The target is an Alba-like domain from a DNA/RNA-binding protein of candidate division MSBL1. The site spans parts of two helices, a loop following one of them, and residues near the C-terminus. The binder is a nanobody, numbered sequentially along its chain rather than by an antibody scheme.

Target sequence: MEEIRIGEKSKGEYISAVLWAFRNSHDSVVVAGLGTRISKSFDIVGEVVETLDNVEKKNSETFEKEGVPGIRITLSKREVEK

Starting binder: QVQLVESGGGSVQAGGSLRLSCAASGRTSSLKAMAWFRQAPGKERENVAVILLKLGLPYYAESVKGRFTISRDNAKNTVYLQMNSLKPEDTAVYYCAAADRVTDGFFSEDLYDYWGQGTQVTVSS

The two are predicted to dock like this:
């Protein structure tokens, strides 16, 4: 399972990385964001799901690292026509 | 439906540049992606570049990366392919294609339901 950790790159660069990961990693991709990057992580996931007709948000899981909250958002391919 | 018309093809010396245009008309509001494909004689048609229309995100085949740029007119349903540093290997019929759905398979011609007639690009040594 591919994990993309959100940092300082542009939203478009992360969206492209997710699309590439699906092409190479098959079925699932995790988008992970720590602290102030949680909202950016949800923004990226929202755009990916809106852009790719065969991808959906499967779940999201919170975590904590040294007192700082984070999110792991799992995206999966779903069965769609073409 | 959607009609696609390519223009800008022609002959050029190696190292030169050409700019292709693709104008979309008809029911264009549902389009999510437009792309350029090319087919050289005796070869399979291959993806050259894709643009995802909502965010303007471009994607390129490795063989053209750094030399070709896909872009679009902000107010229009026109997509461009700027081709620089052309090589004889770039000689092909170039096709514009469009899709109203996008998947992780957006490099595959199977995603695209709307196609232009093609425009010839010839690059001589």
């Amino acid at each position: 399972m591919e994990e993309i950790r959100i940092g300082e790159k542009s939203k478009g660069e992360y969206i492209s990385a997710v699309l590439w990961a699906f092409r190479n990693s098959h079925d699932s991709v995790v988008v992970a964001g720590l602290g102030t990057r949680i909202s950016k992580s949800f923004d990226i996931v929202g755009e990916v799901v809106e852009t790719l007709d065969n991808v959906e948000k499967k779940n999201s899981e919170t975590f904590e690292k040294e007192g700082v909250p984070g999110i792991r958002i799992t995206l999966s391919k779903r069965e769609v026509e073409k | 439906q959607v009609q696609l018309v390519e223009s800008g093809g022609g002959s050029v010396q190696a190292g030169g540049s050409l700019r292709l245009s693709c104008a979309a008309s008809g029911r264009t509001s549902s389009l999510k992606a437009m792309a350029w494909f090319r087919q050289a004689p005796g070869k399979e048609r291959e993806n050259v570049a894709v643009i995802l229309l909502k965010l303007g995100l471009p994607y390129y085949a490795e063989s053209v990366k750094g030399r070709f740029t896909i872009s679009r007119d902000n107010a229009k349903n026109t997509v461009y392919l700027q081709m620089n540093s052309l090589k004889p290997e770039d000689t092909a019929v170039y096709y514009c294609a469009a899709a109203d759905r996008v998947t992780d398979g957006f490099f595959s011609e199977d995603l695209y339901d709307y196609w232009g007639q093609g425009t010839q690009v010839t690059v001589s040594s």

Every structure and binding verdict here is a prediction from a modeled interface, not a measurement.

At the start, the binder's CDR1 reaches the loop at target D53. CDR2 lies against the helices, near target G12 to L19 and E47 to E50, while CDR3 meets target L19 to R23, D53, N54, K77 and K82. Each candidate makes one change to the current lead, the best design so far.

## Candidate 1: V102R

Binder V102, in CDR3, hydrogen-bonds through its backbone to target D53. V102R is likely a far poorer binder than the current lead. No reliable pose emerges. Although D53 is acidic, a long arginine may not fit where the two backbones meet.

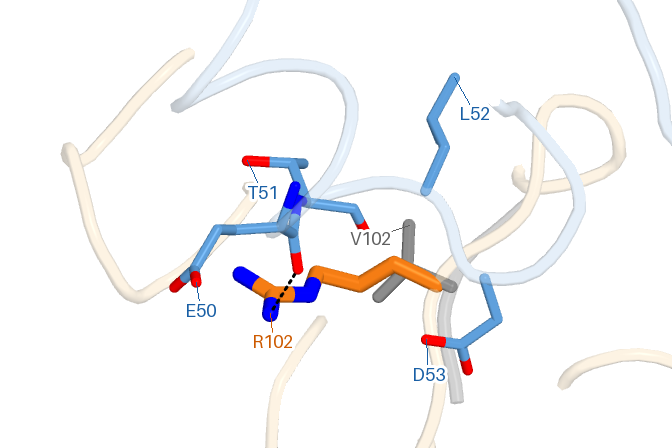
V102R near target E50, T51, L52 and D53, with the old side chain gray, the new one orange and target residues blue. Each close-up shows one of several predicted models, with close polar atoms joined by dashes; the description keeps to bonds found in a majority of the models.

## Candidate 2: L57R

Binder L57, in CDR2, rests against target G12 and I15. The L57R variant is predicted to engage the target less strongly than the current lead. Its placement is uncertain, but a charged group probably suits this nonpolar patch poorly.

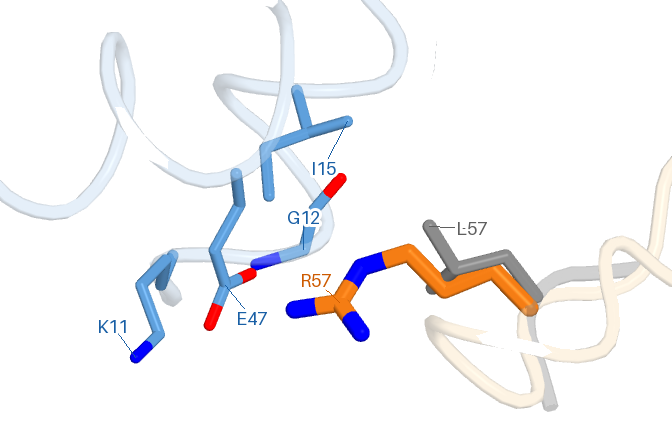
L57R beside target K11, G12, I15 and E47.

## Candidate 3: L55K

Binder L55, also in CDR2, only grazes target I15 and E47. Following L55K, predicted binding is sharply reduced. The model settles on no clear arrangement, and such light original contacts do not explain so large a loss.

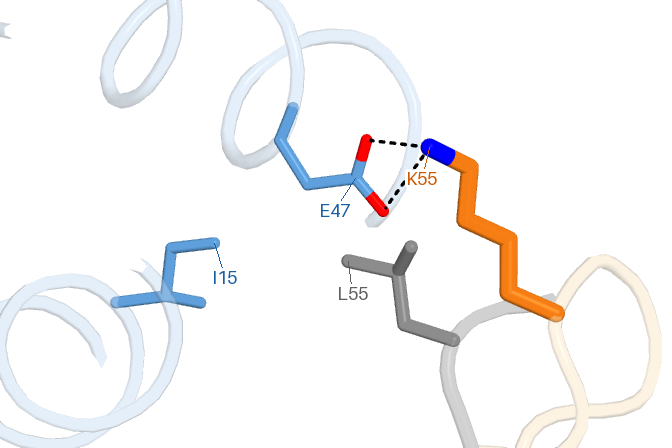
L55K with target I15 and E47.

## Candidate 4: K32F

Binder K32, in CDR1, forms a salt bridge with target D53. Once K32F is made, the binder is expected to grip far more loosely. There is no dependable pose to inspect, though phenylalanine cannot form a salt bridge, which may be the cause.

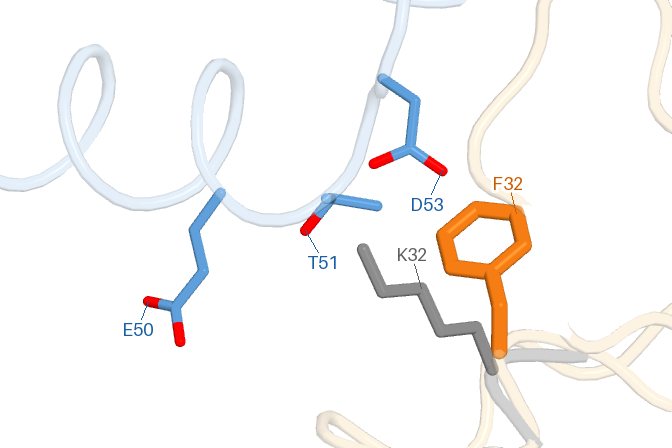
K32F laid onto the earlier design's pose, near target E50, T51 and D53.

## Candidate 5: V102T

This change gives binder V102, whose backbone bonds to target D53, a polar side chain of similar shape. V102T is likely a poorer binder than the current lead. The backbone bonds survive, but neighboring binder R101 loses its packing against D53. Together with V102R, this suggests a preference for a compact, nonpolar residue.

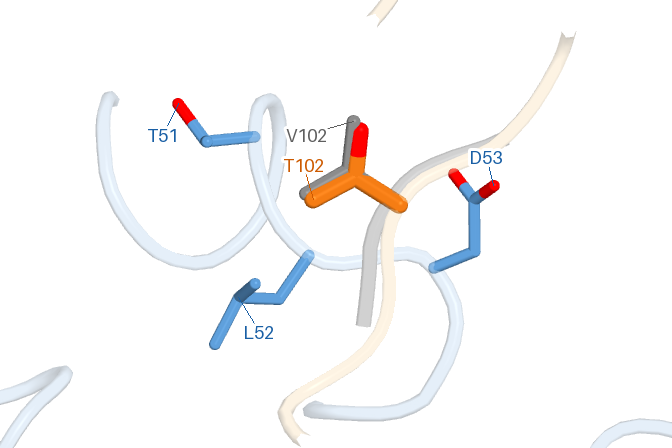
V102T beside target T51, L52 and D53.

## Candidate 6: L57Y

Tyrosine replaces the binder leucine that covers target G12 and I15. The L57Y variant is predicted to engage the target less strongly. The complex cannot be modeled with confidence; perhaps a rigid ring fits this helix surface less well than leucine.

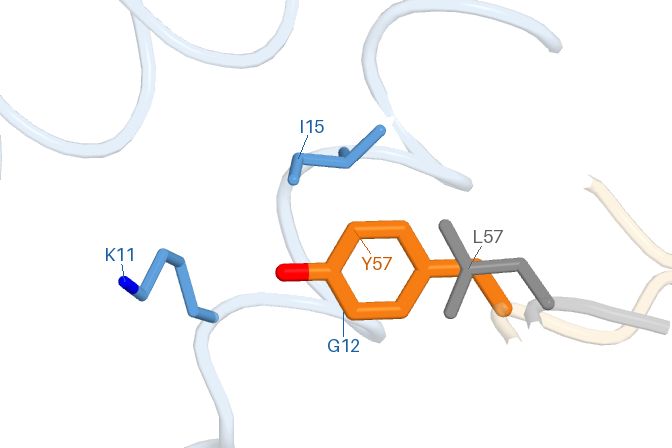
L57Y near target K11, G12 and I15.

## Candidate 7: D104M

Binder D104, in CDR3, packs against target F22 and K77, hydrogen-bonds to N54 and forms a salt bridge with K77. Following D104M, predicted binding falls steeply. No trustworthy pose results. Methionine offers packing but no carboxylate, so the polar links probably matter.

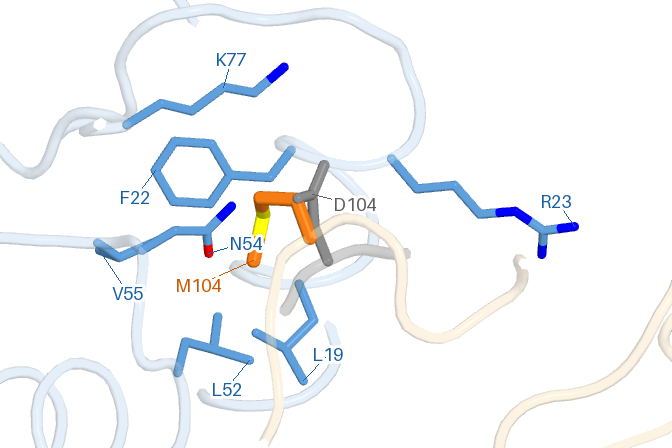
D104M among target L19, F22, R23, L52, N54, V55 and K77.

## Candidate 8: D104R

This change reverses the charge of binder D104, the partner of target N54 and K77. With D104R, the expected grip is much looser than the current lead's. The binding geometry is again unresolved, but arginine would plausibly be repelled by target K77 and R23.

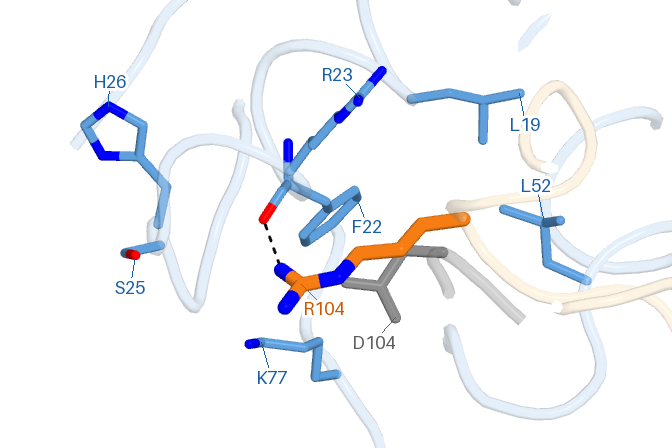
D104R among target L19, F22, R23, S25, H26, L52 and K77.

## Candidate 9: Y59K

Binder Y59, in CDR2, hydrogen-bonds to target S16 and lies against L19. Y59K is likely a poorer binder than the current lead. Its contacts cannot be assigned reliably. Lysine has reach, but presumably misses the broad ring that covers L19.

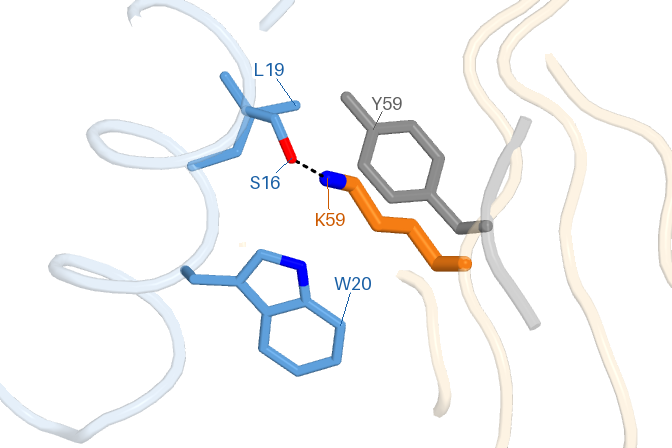
Y59K with target S16, L19 and W20.

## Candidate 10: D110Q

Binder D110, in CDR3, makes a backbone hydrogen bond with target K82. The D110Q variant is predicted to engage the target about as strongly as the current lead, which stays in place. Q110 makes no persistent contact, so this link near the target's terminus seems dispensable.

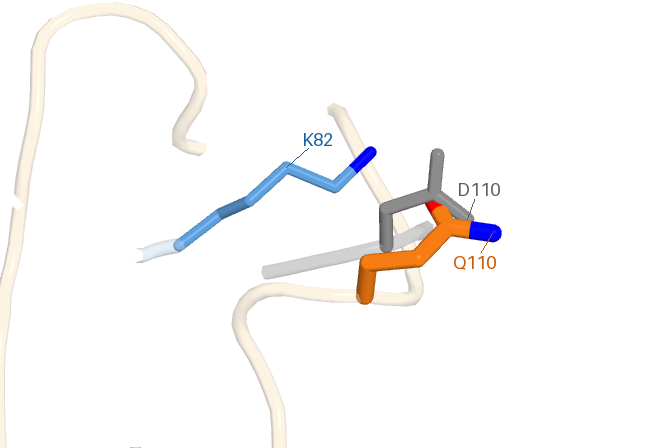
D110Q near target K82.

## Candidate 11: Y112F

Binder Y112, in CDR3, just brushes target K82. Following Y112F, predicted binding is reduced. F112 has no lasting target contact, and binder F106 loses its packing on target L19. The missing hydroxyl may have helped shape CDR3, which would make the effect indirect.

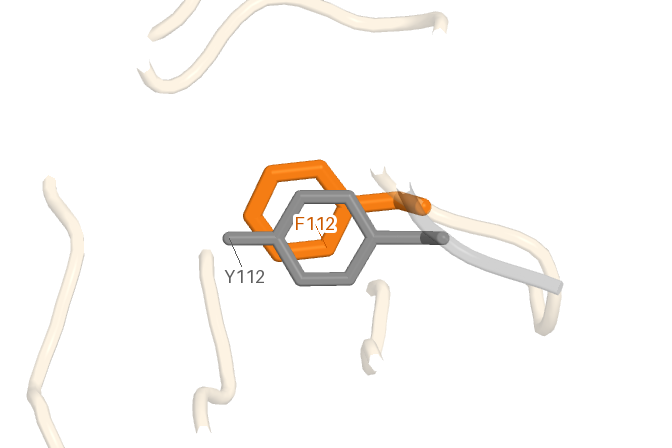
Y112F, with no target residue close enough to be drawn.

## Candidate 12: D104E

This change adds one methylene to binder D104, which touches target F22, N54 and K77. Once D104E is made, the binder is expected to grip more tightly, and it becomes the current lead. E104 keeps all those contacts and also packs against target R23. Given the methionine and arginine results, extra length appears useful when the negative charge is retained.

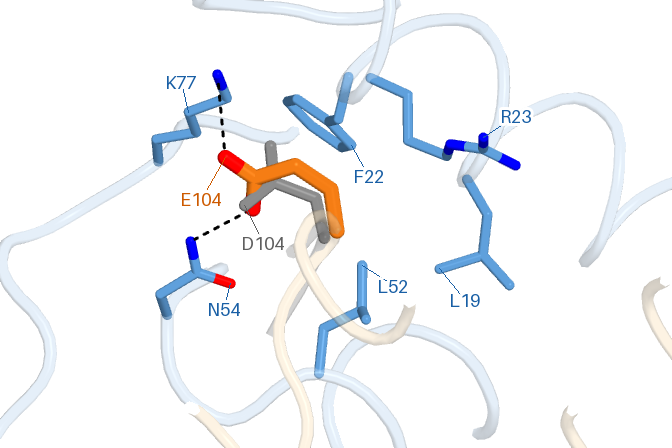
D104E among target L19, F22, R23, L52, N54 and K77.

## Candidate 13: L57N

With E104 in place, a small amide replaces binder L57 over target G12 and I15. L57N is likely a poorer binder than the current lead. N57 hydrogen-bonds to the G12 backbone but gives up leucine's packing. One polar bond apparently does not repay the lost hydrophobic contact.

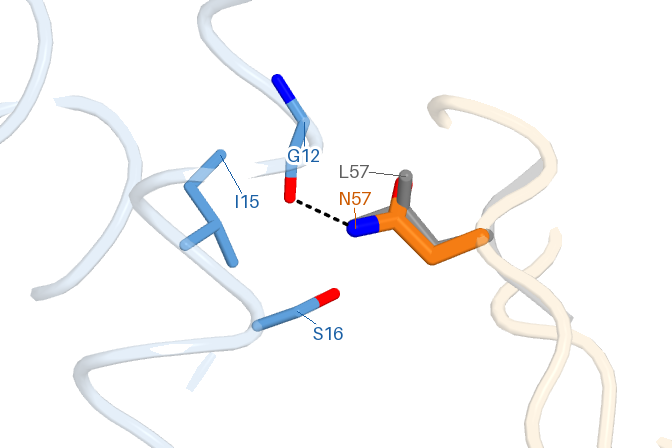
L57N beside target G12, I15 and S16.

## Candidate 14: F106L

Binder F106, in CDR3, leans on target L19. The F106L variant is predicted to engage the target more strongly, and it takes over as the current lead, retaining E104. L106 packs against the same L19, so the contacts alone do not explain the gain. A smaller aliphatic side chain may simply fit more comfortably.

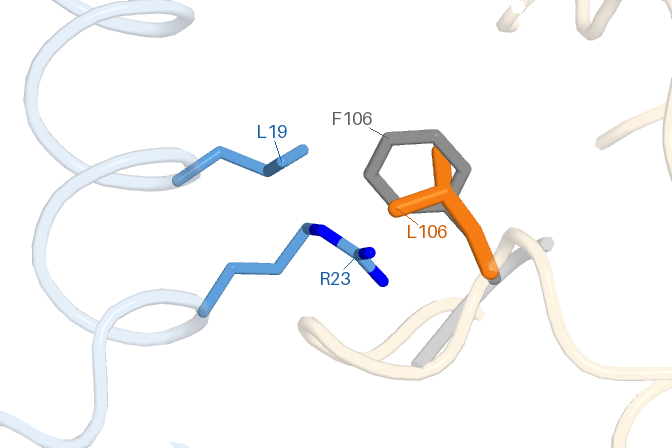
F106L with target L19 and R23.

## Candidate 15: L57W

The largest aromatic side chain now replaces binder L57 at target G12 and I15. Following L57W, predicted binding is greatly reduced. W57 keeps both contacts and adds target K11 and E47, but binder Y59 loses its hydrogen bond to target S16. The bulk probably disturbs how CDR2 sits, showing that more contacts need not mean a better interface.

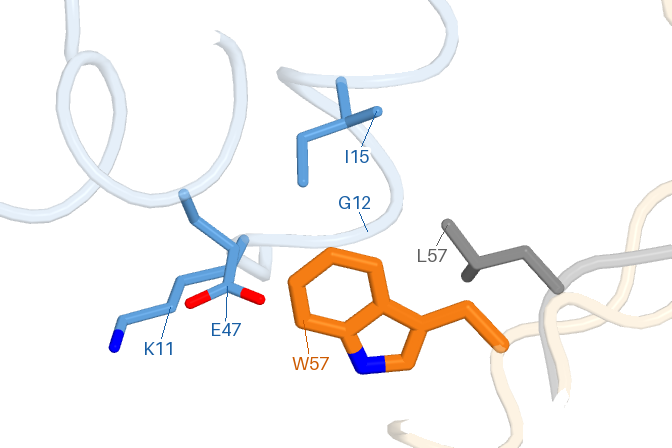
W57, from the L57W change, against target K11, G12, I15 and E47.

## Candidate 16: Y59T

In the current lead, binder Y59 hydrogen-bonds to target S16 and packs against S16 and L19. Once Y59T is made, the expected grip is far looser. T59 makes no steady contact, and new packing between binder V102 and target T51 does not compensate. Threonine has a hydroxyl but seems too short to use it, and like lysine it lacks the ring.

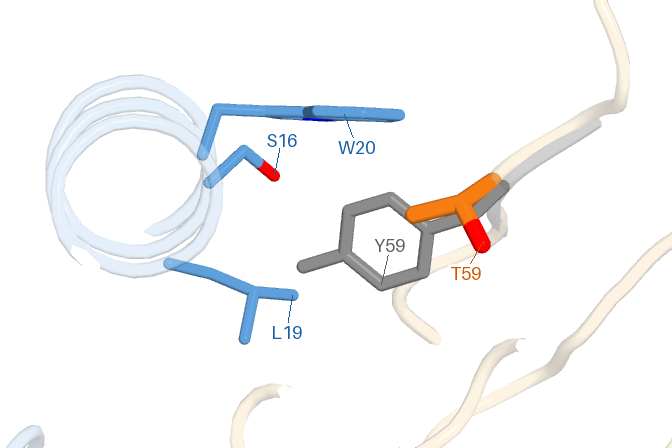
Y59T near target S16, L19 and W20.

## Candidate 17: K32A

This change trims binder K32, the salt-bridge partner of target D53, to a methyl group. K32A is likely a much poorer binder than the current lead. A32 loses touch with the target, although binder R101 gains packing on target K82. Since both a large and a small neutral residue fare badly, the lost charge pair is the probable cause.

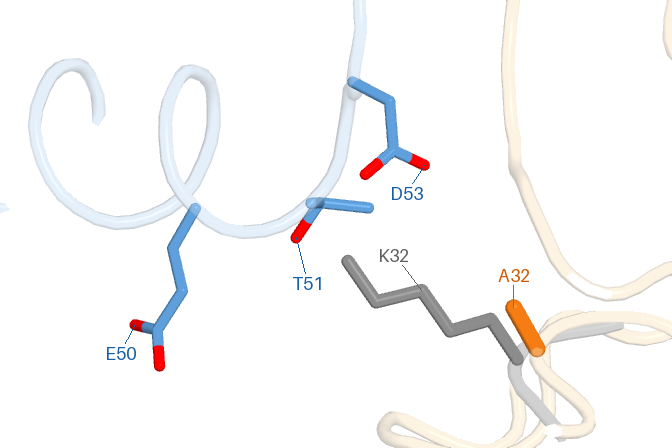
K32A with target E50, T51 and D53.

## Candidate 18: R101F

Binder R101, in CDR3, packs against target D53 without forming a salt bridge. The R101F variant is predicted to engage the target more strongly and becomes the current lead. F101 contacts target D53, V80 and K82. Elsewhere, binder K32 gains a hydrogen bond to the backbone of target T51, and binder K32 and L52 both pack against that residue. The ring probably gathers the target's loop and tail into one contact patch, helping the rest of the binder settle.

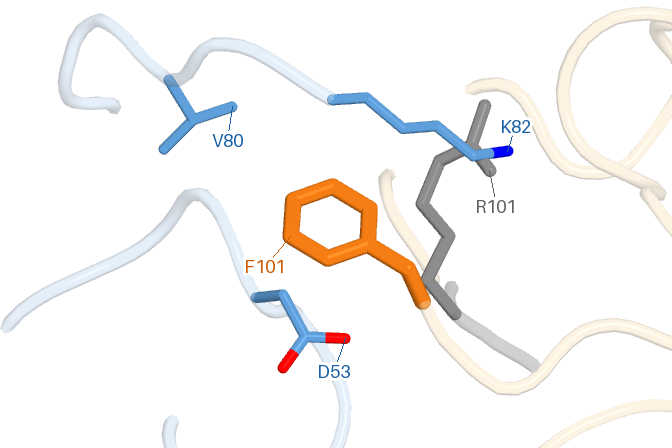
R101F against target D53, V80 and K82.

## What this target wants

The best design overall carries D104E, F106L and R101F. It is predicted to bind far better than the starting binder, with a confidently modeled interface.

Final binder: QVQLVESGGGSVQAGGSLRLSCAASGRTSSLKAMAWFRQAPGKERENVAVILLKLGLPYYAESVKGRFTISRDNAKNTVYLQMNSLKPEDTAVYYCAAADFVTEGLFSEDLYDYWGQGTQVTVSS

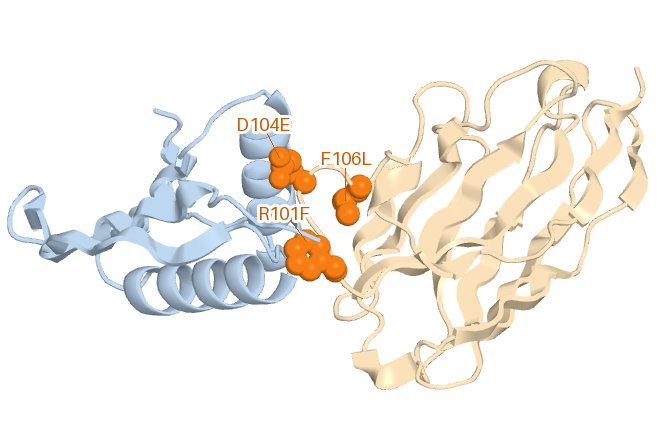
The whole final complex, with the target pale blue, the binder pale orange and side chains that differ from the start as orange spheres.

The predictions favor two charged anchors on the binder: lysine at 32 for target D53, and an acid at 104, preferably glutamate, for target N54 and K77. Between them, a compact valine at 102 suits the backbone pairing with D53. Binder K54 also forms salt bridges with target E47 and E50, though no candidate tests it.

Around these anchors, the predictions favor well-fitted nonpolar surfaces. Binder leucines at 57 and 106 suit target G12 and I15, and L19, respectively. Tyrosine at 59 serves target S16 and L19, and phenylalanine at 101 reaches D53, V80 and K82. Binder L55 and Y112 are best kept despite their light contacts, while position 110 tolerates glutamine.

The predictions argue against neutralizing either anchor, adding positive charge at binder positions 55, 57, 59, 102 or 104, shortening Y59, or exchanging L57 for an aromatic ring or a small polar group.